Q: The target is a translation elongation factor EFTu-like domain-containing protein from the unclassified Parcubacteria group, with this sequence: MNHQAEFEIQDVFYIEGRGVVVAGKLLSGELKPGMGTEINGKTSGVKSIEVFNRKADALRAGESAGILLSDVKKEDVSRGTILSF

The starting antibody Fv, numbered sequentially along each chain, is: VH: EVQLQESGPSLVKPSQTLSLTCSVTGDSSTFLYWSWIRKFPGNKLEYMGYIIFGIETGYHPSLKSRISITRDTSKNQYYLQLNSVTTEDTATYYCASEYGVVWGAGTTVTVSS VL: DIVLTQSPATLSVTPGDSVSLSCRASQSVSSYLHWYQQKSHESPRLLIKYASTLLSGIPSRFSGSGSGTDFTLSINSVETEDFGMYFCQQASTKHVTFGGGTKLEIK

The predicted pose of the binder on its target:
Amino acid sequence: MNHQAEFEIQDVFYIEGRGVVVAGKLLSGELKPGMGTEINGKTSGVKSIEVFNRKADALRAGESAGILLSDVKKEDVSRGTILSF
Amino acid sequence: EVQLQESGPSLVKPSQTLSLTCSVTGDSSTFLYWSWIRKFPGNKLEYMGYIIFGIETGYHPSLKSRISITRDTSKNQYYLQLNSVTTEDTATYYCASEYGVVWGAGTTVTVSS
Amino acid sequence: DIVLTQSPATLSVTPGDSVSLSCRASQSVSSYLHWYQQKSHESPRLLIKYASTLLSGIPSRFSGSGSGTDFTLSINSVETEDFGMYFCQQASTKHVTFGGGTKLEIK
Repeated sequence: MNHQAEFEIQDVFYIEGRGVVVAGKLLSGELKPGMGTEINGKTSGVKSIEVFNRKADALRAGESAGILLSDVKKEDVSRGTILSF
Repeated sequence: EVQLQESGPSLVKPSQTLSLTCSVTGDSSTFLYWSWIRKFPGNKLEYMGYIIFGIETGYHPSLKSRISITRDTSKNQYYLQLNSVTTEDTATYYCASEYGVVWGAGTTVTVSS
Repeated sequence: DIVLTQSPATLSVTPGDSVSLSCRASQSVSSYLHWYQQKSHESPRLLIKYASTLLSGIPSRFSGSGSGTDFTLSINSVETEDFGMYFCQQASTKHVTFGGGTKLEIK
């Protein structure tokens, strides 16, 4: 599987009514909604890319954001983890 | 349920630094960003700035040279520091959660000799 | 700075009247315009986000409309608890600004 983006988790949030958000920095590639990653053997998808007061259409290397993930629990992700998409 | 409470001095002398604390109780992981807003005499609101995810801040351009918003995750507290205050900084200061869904009660700060 | 001009500055009405409050932006803010209510000695309360999205728990007599530069907050059949200050806020950029407010008061 080609990795199109690598995202470093700096903090993890659970947002009531929305789900798990991993905050951090994109180290390489380009990240867009709909891209998938594997966490604990299960596929988790990017539901949205959260920035101040809006959702971004894409995240580019060097940029920071919160990534709303599908199908994951807060305890399944941790600070310092690099997610590959 | 998330609750916010501002604390700090009610009187600060000109040229000093104003330091305020926003203490958060409840599940603070419910919100993505936190803001400081102030209300001047005469009912004018000014958005001072925000901190999001604890990793990015944005400040009102007129305050950029003297404002700092920081977070202490271990204490569940957010801080406002405003340097070199003048009487024009006299206001009621609020901390607020994402979109102002939850606001603190506000703390009135007078800048006077 | 994106300047938000609210009009009228004061609106005096009798309970049961329907009203519209105007917010005009000096440049387009798209739909990144929010409305707040602040009663005397209380903190502001968010009513409407993104120009027209009513927050849960806010009475359906409140509604918002507009995009770009011209925005309206409407209150159908004003109730006594609605009197107070109303502020618009734009967050289309990281430099968030508020309007000067409209005071809704009893006639």

Where do they meet?

A: The site spans target strands carrying F13, I15, V21, A23, E50 and A65, plus a loop carrying F52, N53 and R54. The heavy chain covers the strands, and both chains meet the loop. All structures and binding effects here are computed, not measured.

Q: The first step makes heavy S29G, T30S and I52F. What happens?

A: Together they are predicted to stabilize the complex, and this design becomes the incumbent, the best so far. In CDR-H2, heavy I52 touches only target F52, whereas the phenylalanine also reaches E50, V51 and A65. That broader packing may outweigh losing heavy S29's hydrogen bond to the target Y14 backbone. Heavy position 30 stays peripheral.

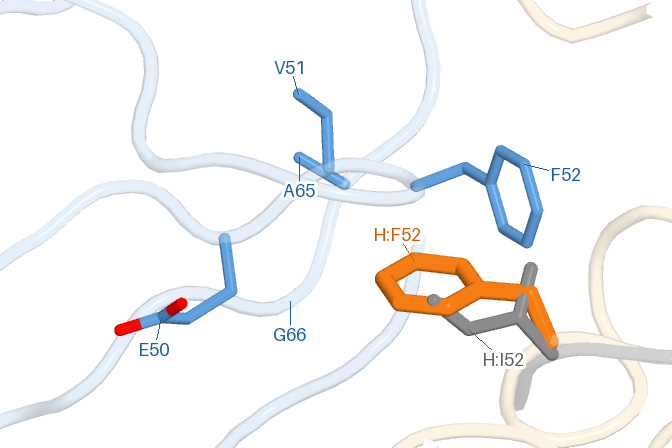
Heavy I52F is shown near target E50, V51, F52 and A65, with the old side chain gray, the new orange and target residues blue. Dashes in these pictures mark polar contacts in a single prediction; some don't hold up in repeat predictions, and the text doesn't count them.

Q: What about heavy I55V and T57K with light A91F?

A: They are predicted to destabilize the complex greatly. Heavy I55 in CDR-H2 lies against target A23, S64 and A65, but the shorter valine meets Q10 instead. Heavy position 57 makes no lasting contact either way, and light F91's added packing on target N53 apparently cannot compensate.

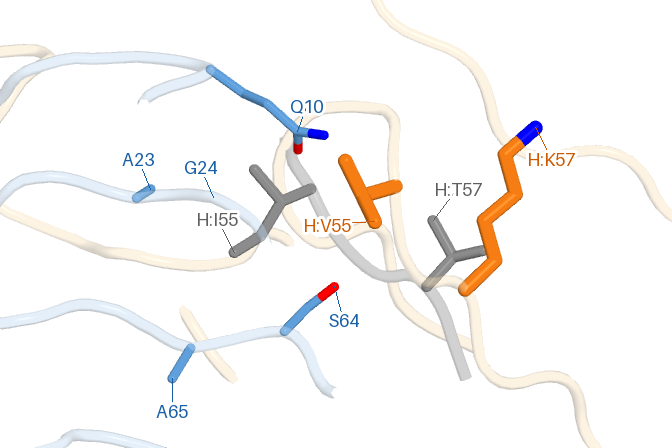
Heavy I55V and T57K appear with target Q10, A23, S64 and A65.

Q: And heavy F31Y with L32R, in CDR-H1?

A: The prediction is a less stable complex. Arginine forms a salt bridge with target E50 but gives up leucine's packing on I15 and R18, while heavy Y31 loses a faint touch on target I15. Heavy E98 also loses its salt bridge to target R18.

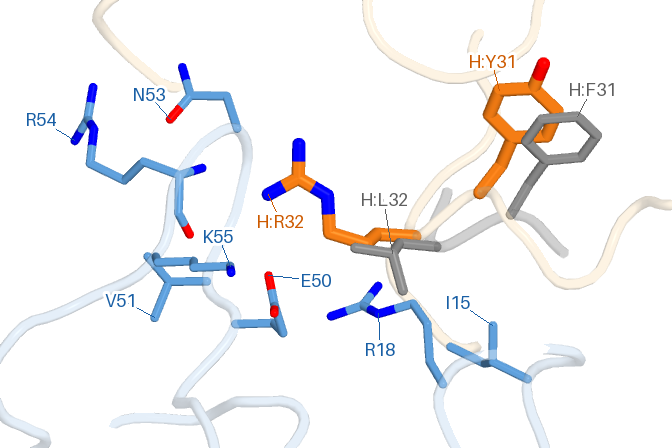
Heavy L32R and F31Y are shown near target I15, R18 and E50.

Q: How do heavy L32I, I55N and Y99S fare with light K94R?

A: Strong destabilization is predicted, with no reliable pose. All four original residues touch the target: heavy Y99 in CDR-H3, for example, packs against target N53 and hydrogen-bonds to its backbone. Which change matters most cannot be told.

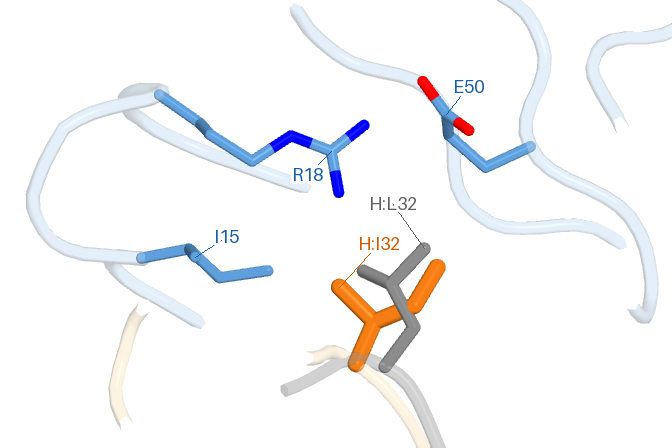
Heavy L32I appears beside target I15, R18 and E50.

Q: Suppose heavy L32T and F52Y join light Y32S and S92E.

A: The complex is predicted to be far less stable, and its arrangement is uncertain. Threonine and serine offer less surface than heavy L32 and light Y32, which rests against target R54. Heavy F52's packing and light S92's backbone hydrogen bond to target R54 are also at stake.

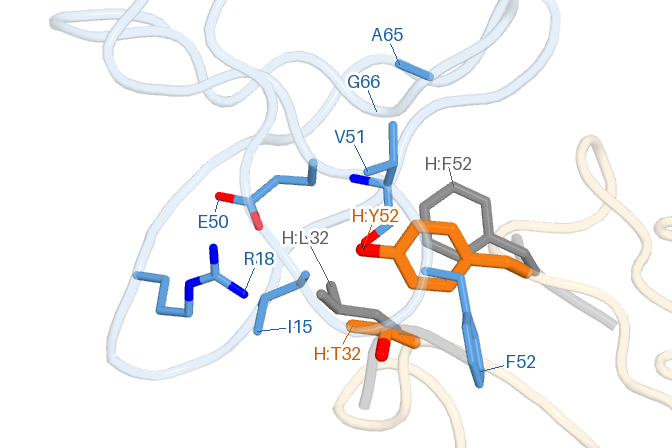
Heavy F52Y and L32T are drawn with target I15, R18, E50, V51 and F52.

Q: What follows from heavy G29F, Y33F and F52N?

A: A large predicted loss of stability, without a dependable pose. Small, polar asparagine probably cannot replace heavy F52's ring. However, the step also adds bulk at heavy position 29 and removes the hydroxyl from heavy Y33, a neighbor of target F52.

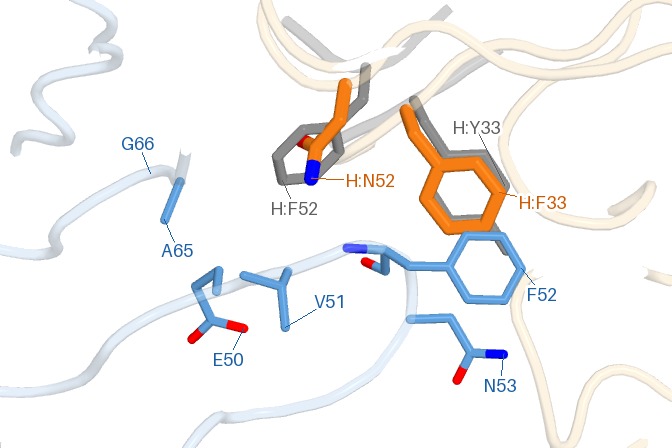
Heavy F52N and Y33F appear near target E50, V51, F52 and N53.

Q: What of heavy S30D and I55S with light Y32E?

A: This set is predicted to destabilize the complex sharply. Heavy D30 gains packing on target F13 and a hydrogen bond to the Y14 backbone. But heavy S55 loses isoleucine's contacts, and light E32 only grazes target R54, suggesting that opposite charge is no substitute for the ring.

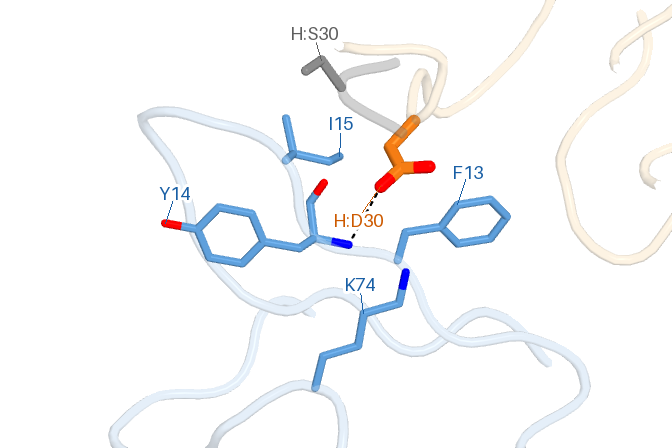
Heavy S30D is shown near target F13, Y14 and I15, with the old binder overlaid on the new pose.

Q: And heavy G29R with L32F?

A: Predicted stability falls. Heavy F32 keeps leucine's partners, target I15, R18 and E50, while heavy R29 merely brushes I15. The cost may lie elsewhere: heavy F52 leaves target F52, and heavy E98's salt bridge disappears.

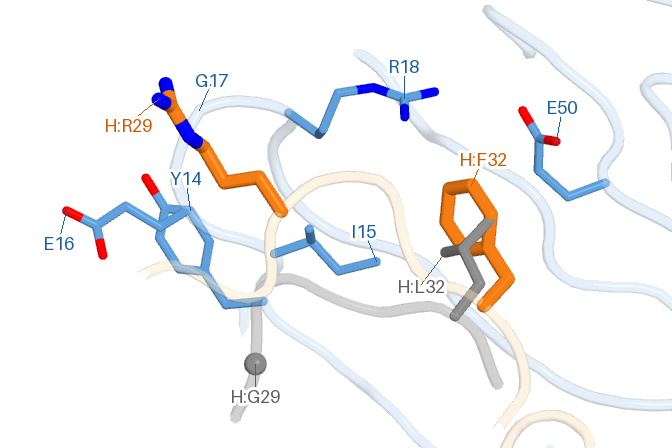
Heavy L32F and G29R appear with target I15, E16, R18 and E50.

Q: How about heavy S30K and F52N with light Y32T?

A: They are predicted to weaken the complex severely, leaving no trustworthy pose. Heavy S30 hardly touches the target, so losing the rings that pack on target V51 and R54 is the likelier cause.

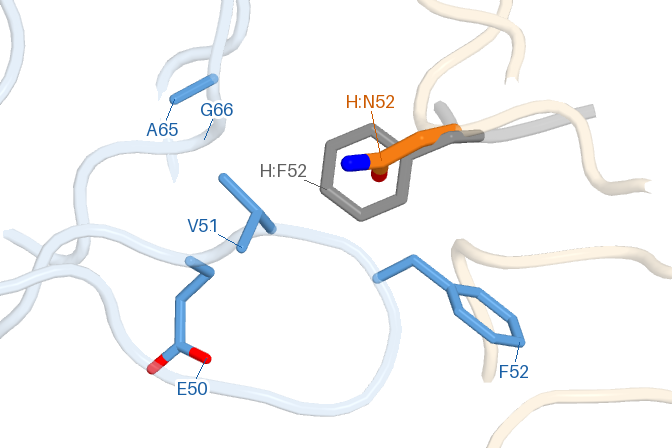
Heavy F52N is drawn beside target E50, V51, F52 and A65.

Q: What does heavy I55V do alongside light Y32F, A91F and V96P?

A: The combination is predicted to be strongly destabilizing. The light-chain replacements retain their contacts with the target loop, and both phenylalanines add packing on N53. Heavy V55, though, again trades its patch for target Q10, and heavy E98 loses its salt bridge.

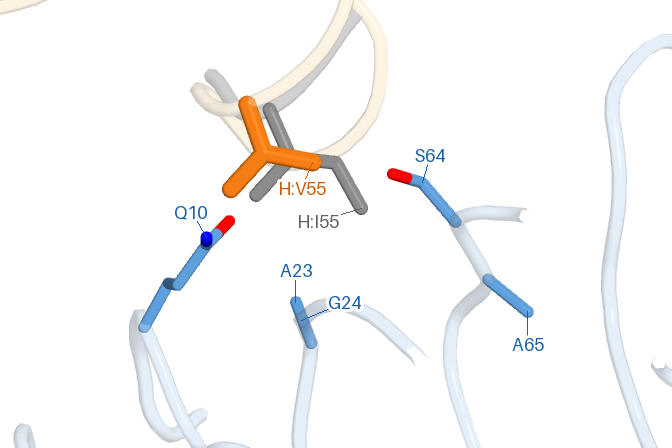
Heavy I55V is shown with target Q10, A23, S64 and A65.

Q: And heavy E98D with light Y32L?

A: A much less stable complex is predicted. Aspartate keeps the charge in CDR-H3 but seems too short to reach target R18. Light L32 loses tyrosine's contact with target R54, and light S92's hydrogen bond to that residue goes too.

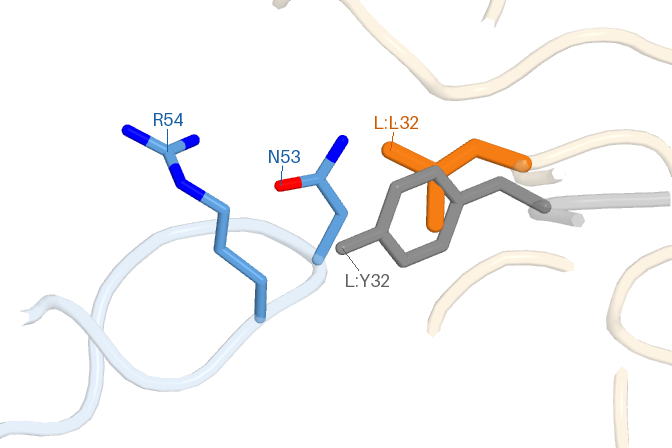
Light Y32L appears beside target N53 and R54.

Q: What comes of heavy G29S, L32K, F52L and E98D?

A: They are predicted to destabilize the complex substantially. Heavy K32 forms a salt bridge with target E50 but leaves I15 and R18. Heavy L52 retains only target V51, heavy D98 again misses target R18, and heavy S29 remains marginal.

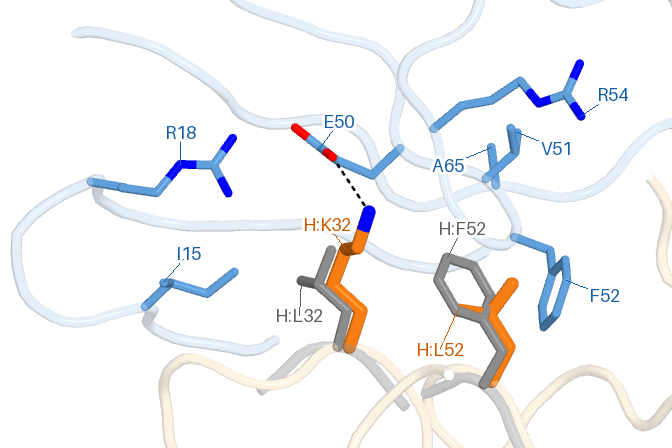
Heavy L32K and F52L are drawn near target I15, R18, E50 and V51.

Q: What about heavy G29I and Y50L?

A: Predicted stability drops steeply. Leucine in CDR-H2 still packs on target F52, and heavy I29 loses only glancing contacts. Other contacts both appear and vanish, so the size of the drop is unexplained.

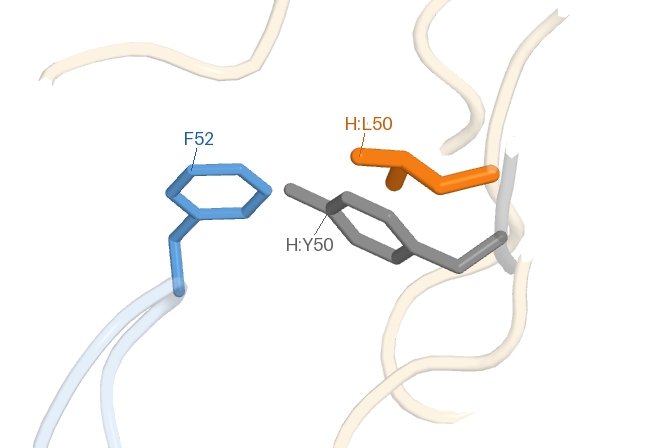
Heavy Y50L is shown against target F52.

Q: And heavy Y33F, F53Q and E98L with light Y32R?

A: Here the prediction is severe destabilization, with no settled pose. Glutamine probably suits heavy F53's nonpolar patch of target F13, V21, A23 and G66 poorly. Heavy L98 cannot form a salt bridge, and light R32 could repel target R54.

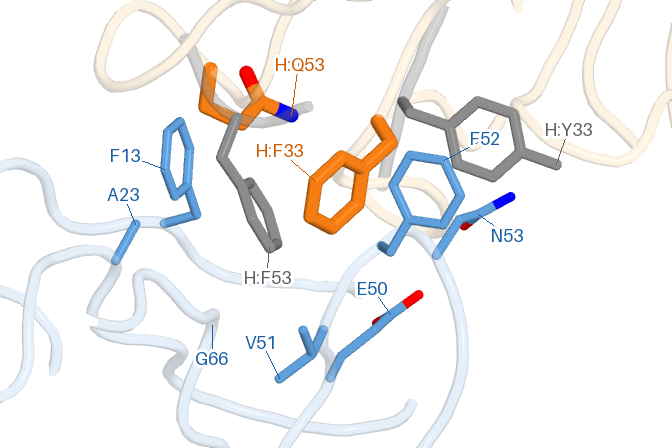
Heavy F53Q and Y33F appear with target F13, A23, F52 and G66.

Q: How does heavy F52W fare with light Y32L?

A: The pair is predicted to destabilize the complex greatly. Tryptophan keeps target V51 and A65 and gains S64, but leaves E50 and F52, perhaps because the larger ring sits differently. Light L32 again misses target R54.

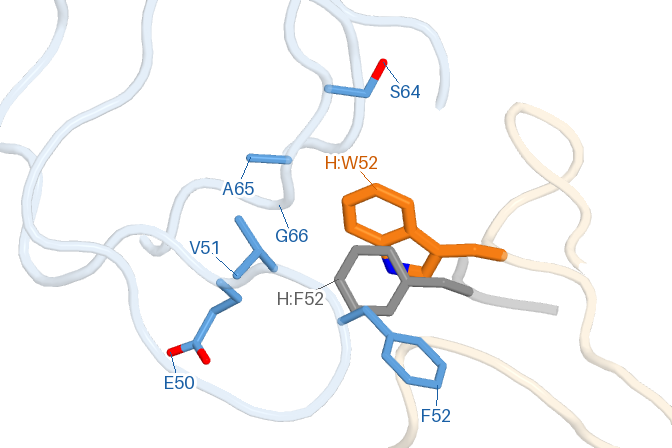
Heavy F52W is drawn near target E50, V51, F52, S64 and A65.

Q: What happens with heavy D27S and G54N?

A: They are predicted to stabilize the complex, and both enter the incumbent. Heavy D27 in CDR-H1 sits close to target E16, also negative, so serine's hydrogen bond there plausibly replaces repulsion. In CDR-H2, asparagine hydrogen-bonds to target D11, where glycine makes no lasting contact.

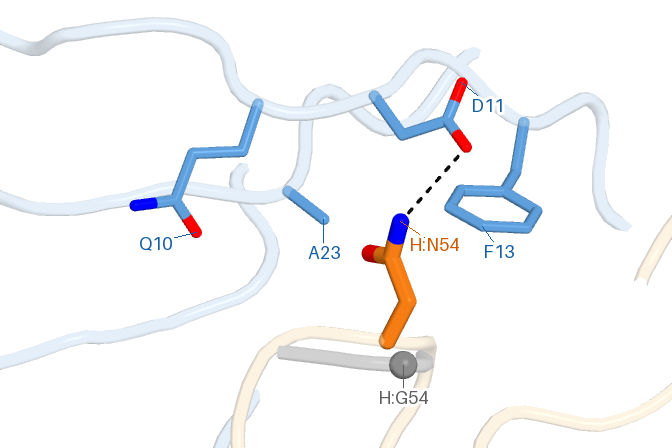
Heavy G54N is shown with target Q10, D11 and F13.

Q: And heavy L32R and Y50W with light Y50H and S92D?

A: Predicted stability rises, so all four carry forward. Light D92 in CDR-L3 keeps the backbone hydrogen bond to target R54 and adds a salt bridge. Heavy R32 pairs with target E50 and, unlike before, retains I15, although it nears the positive R18. Heavy W50 still packs on target F52, and light H50 makes no lasting contact. Heavy N54's hydrogen bond and heavy E98's salt bridge are lost. No single change can be credited.

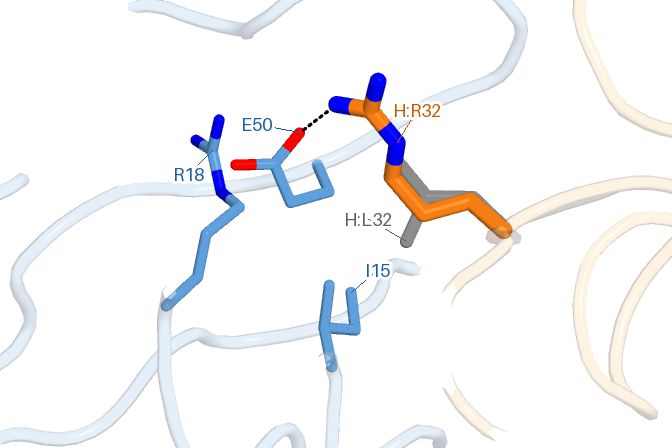
Heavy L32R appears beside target I15, R18 and E50.

Q: What about heavy S30T, N54G, I55V and Y99L?

A: These are predicted to destabilize the complex heavily. Heavy G54 loses asparagine's packing on target F13, and heavy V55 keeps target A23 but swaps S64 and A65 for Q10. Heavy L99 packs on the target loop but cannot keep tyrosine's hydrogen bond to N53. Heavy T30's packing on target E16 apparently falls short of compensating.

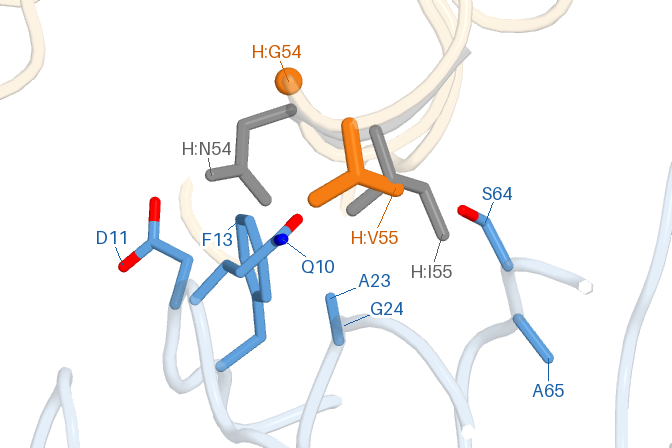
Heavy I55V and N54G are drawn near target Q10, F13, A23, S64 and A65.

Q: Which design is best overall?

A: The incumbent, carrying heavy D27S, S29G, T30S, L32R, Y50W, I52F and G54N with light Y50H and S92D. It is predicted to form a far more stable complex than the starting design, with a confidently modelled interface: VH: EVQLQESGPSLVKPSQTLSLTCSVTGSSGSFRYWSWIRKFPGNKLEYMGWIFFNIETGYHPSLKSRISITRDTSKNQYYLQLNSVTTEDTATYYCASEYGVVWGAGTTVTVSS VL: DIVLTQSPATLSVTPGDSVSLSCRASQSVSSYLHWYQQKSHESPRLLIKHASTLLSGIPSRFSGSGSGTDFTLSINSVETEDFGMYFCQQADTKHVTFGGGTKLEIK

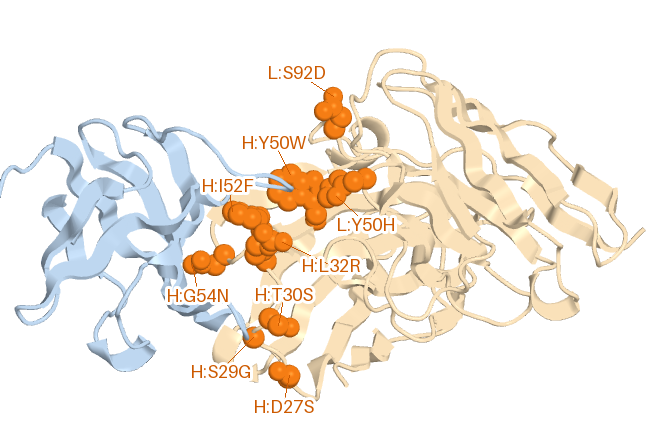
The final complex shows the target in pale blue and the binder in pale orange, with side chains that differ from the start as orange spheres.

Q: What does this target want from a binder?

A: The predictions favor a nonpolar CDR-H2 over the target strands: heavy F52 on E50, V51 and F52, heavy F53 on the patch around F13 and V21, and heavy I55 on A23, S64 and A65. Heavy Y33 and W50 and light V96 surround target F52. Heavy Y99 and the backbone of light A91 hydrogen-bond to target N53, while light Y32 lies against target R54.

Around that core, they favor matched polar groups: neutral heavy S27 by target E16, acidic light D92 by target R54, and heavy R32 by target E50, though that arginine appears in a losing design as well as the best.

They argue against shortening heavy I55 or replacing heavy F52 or light Y32, since every such step brings a large predicted loss. Changes always come in groups, however, so each preference is an inference.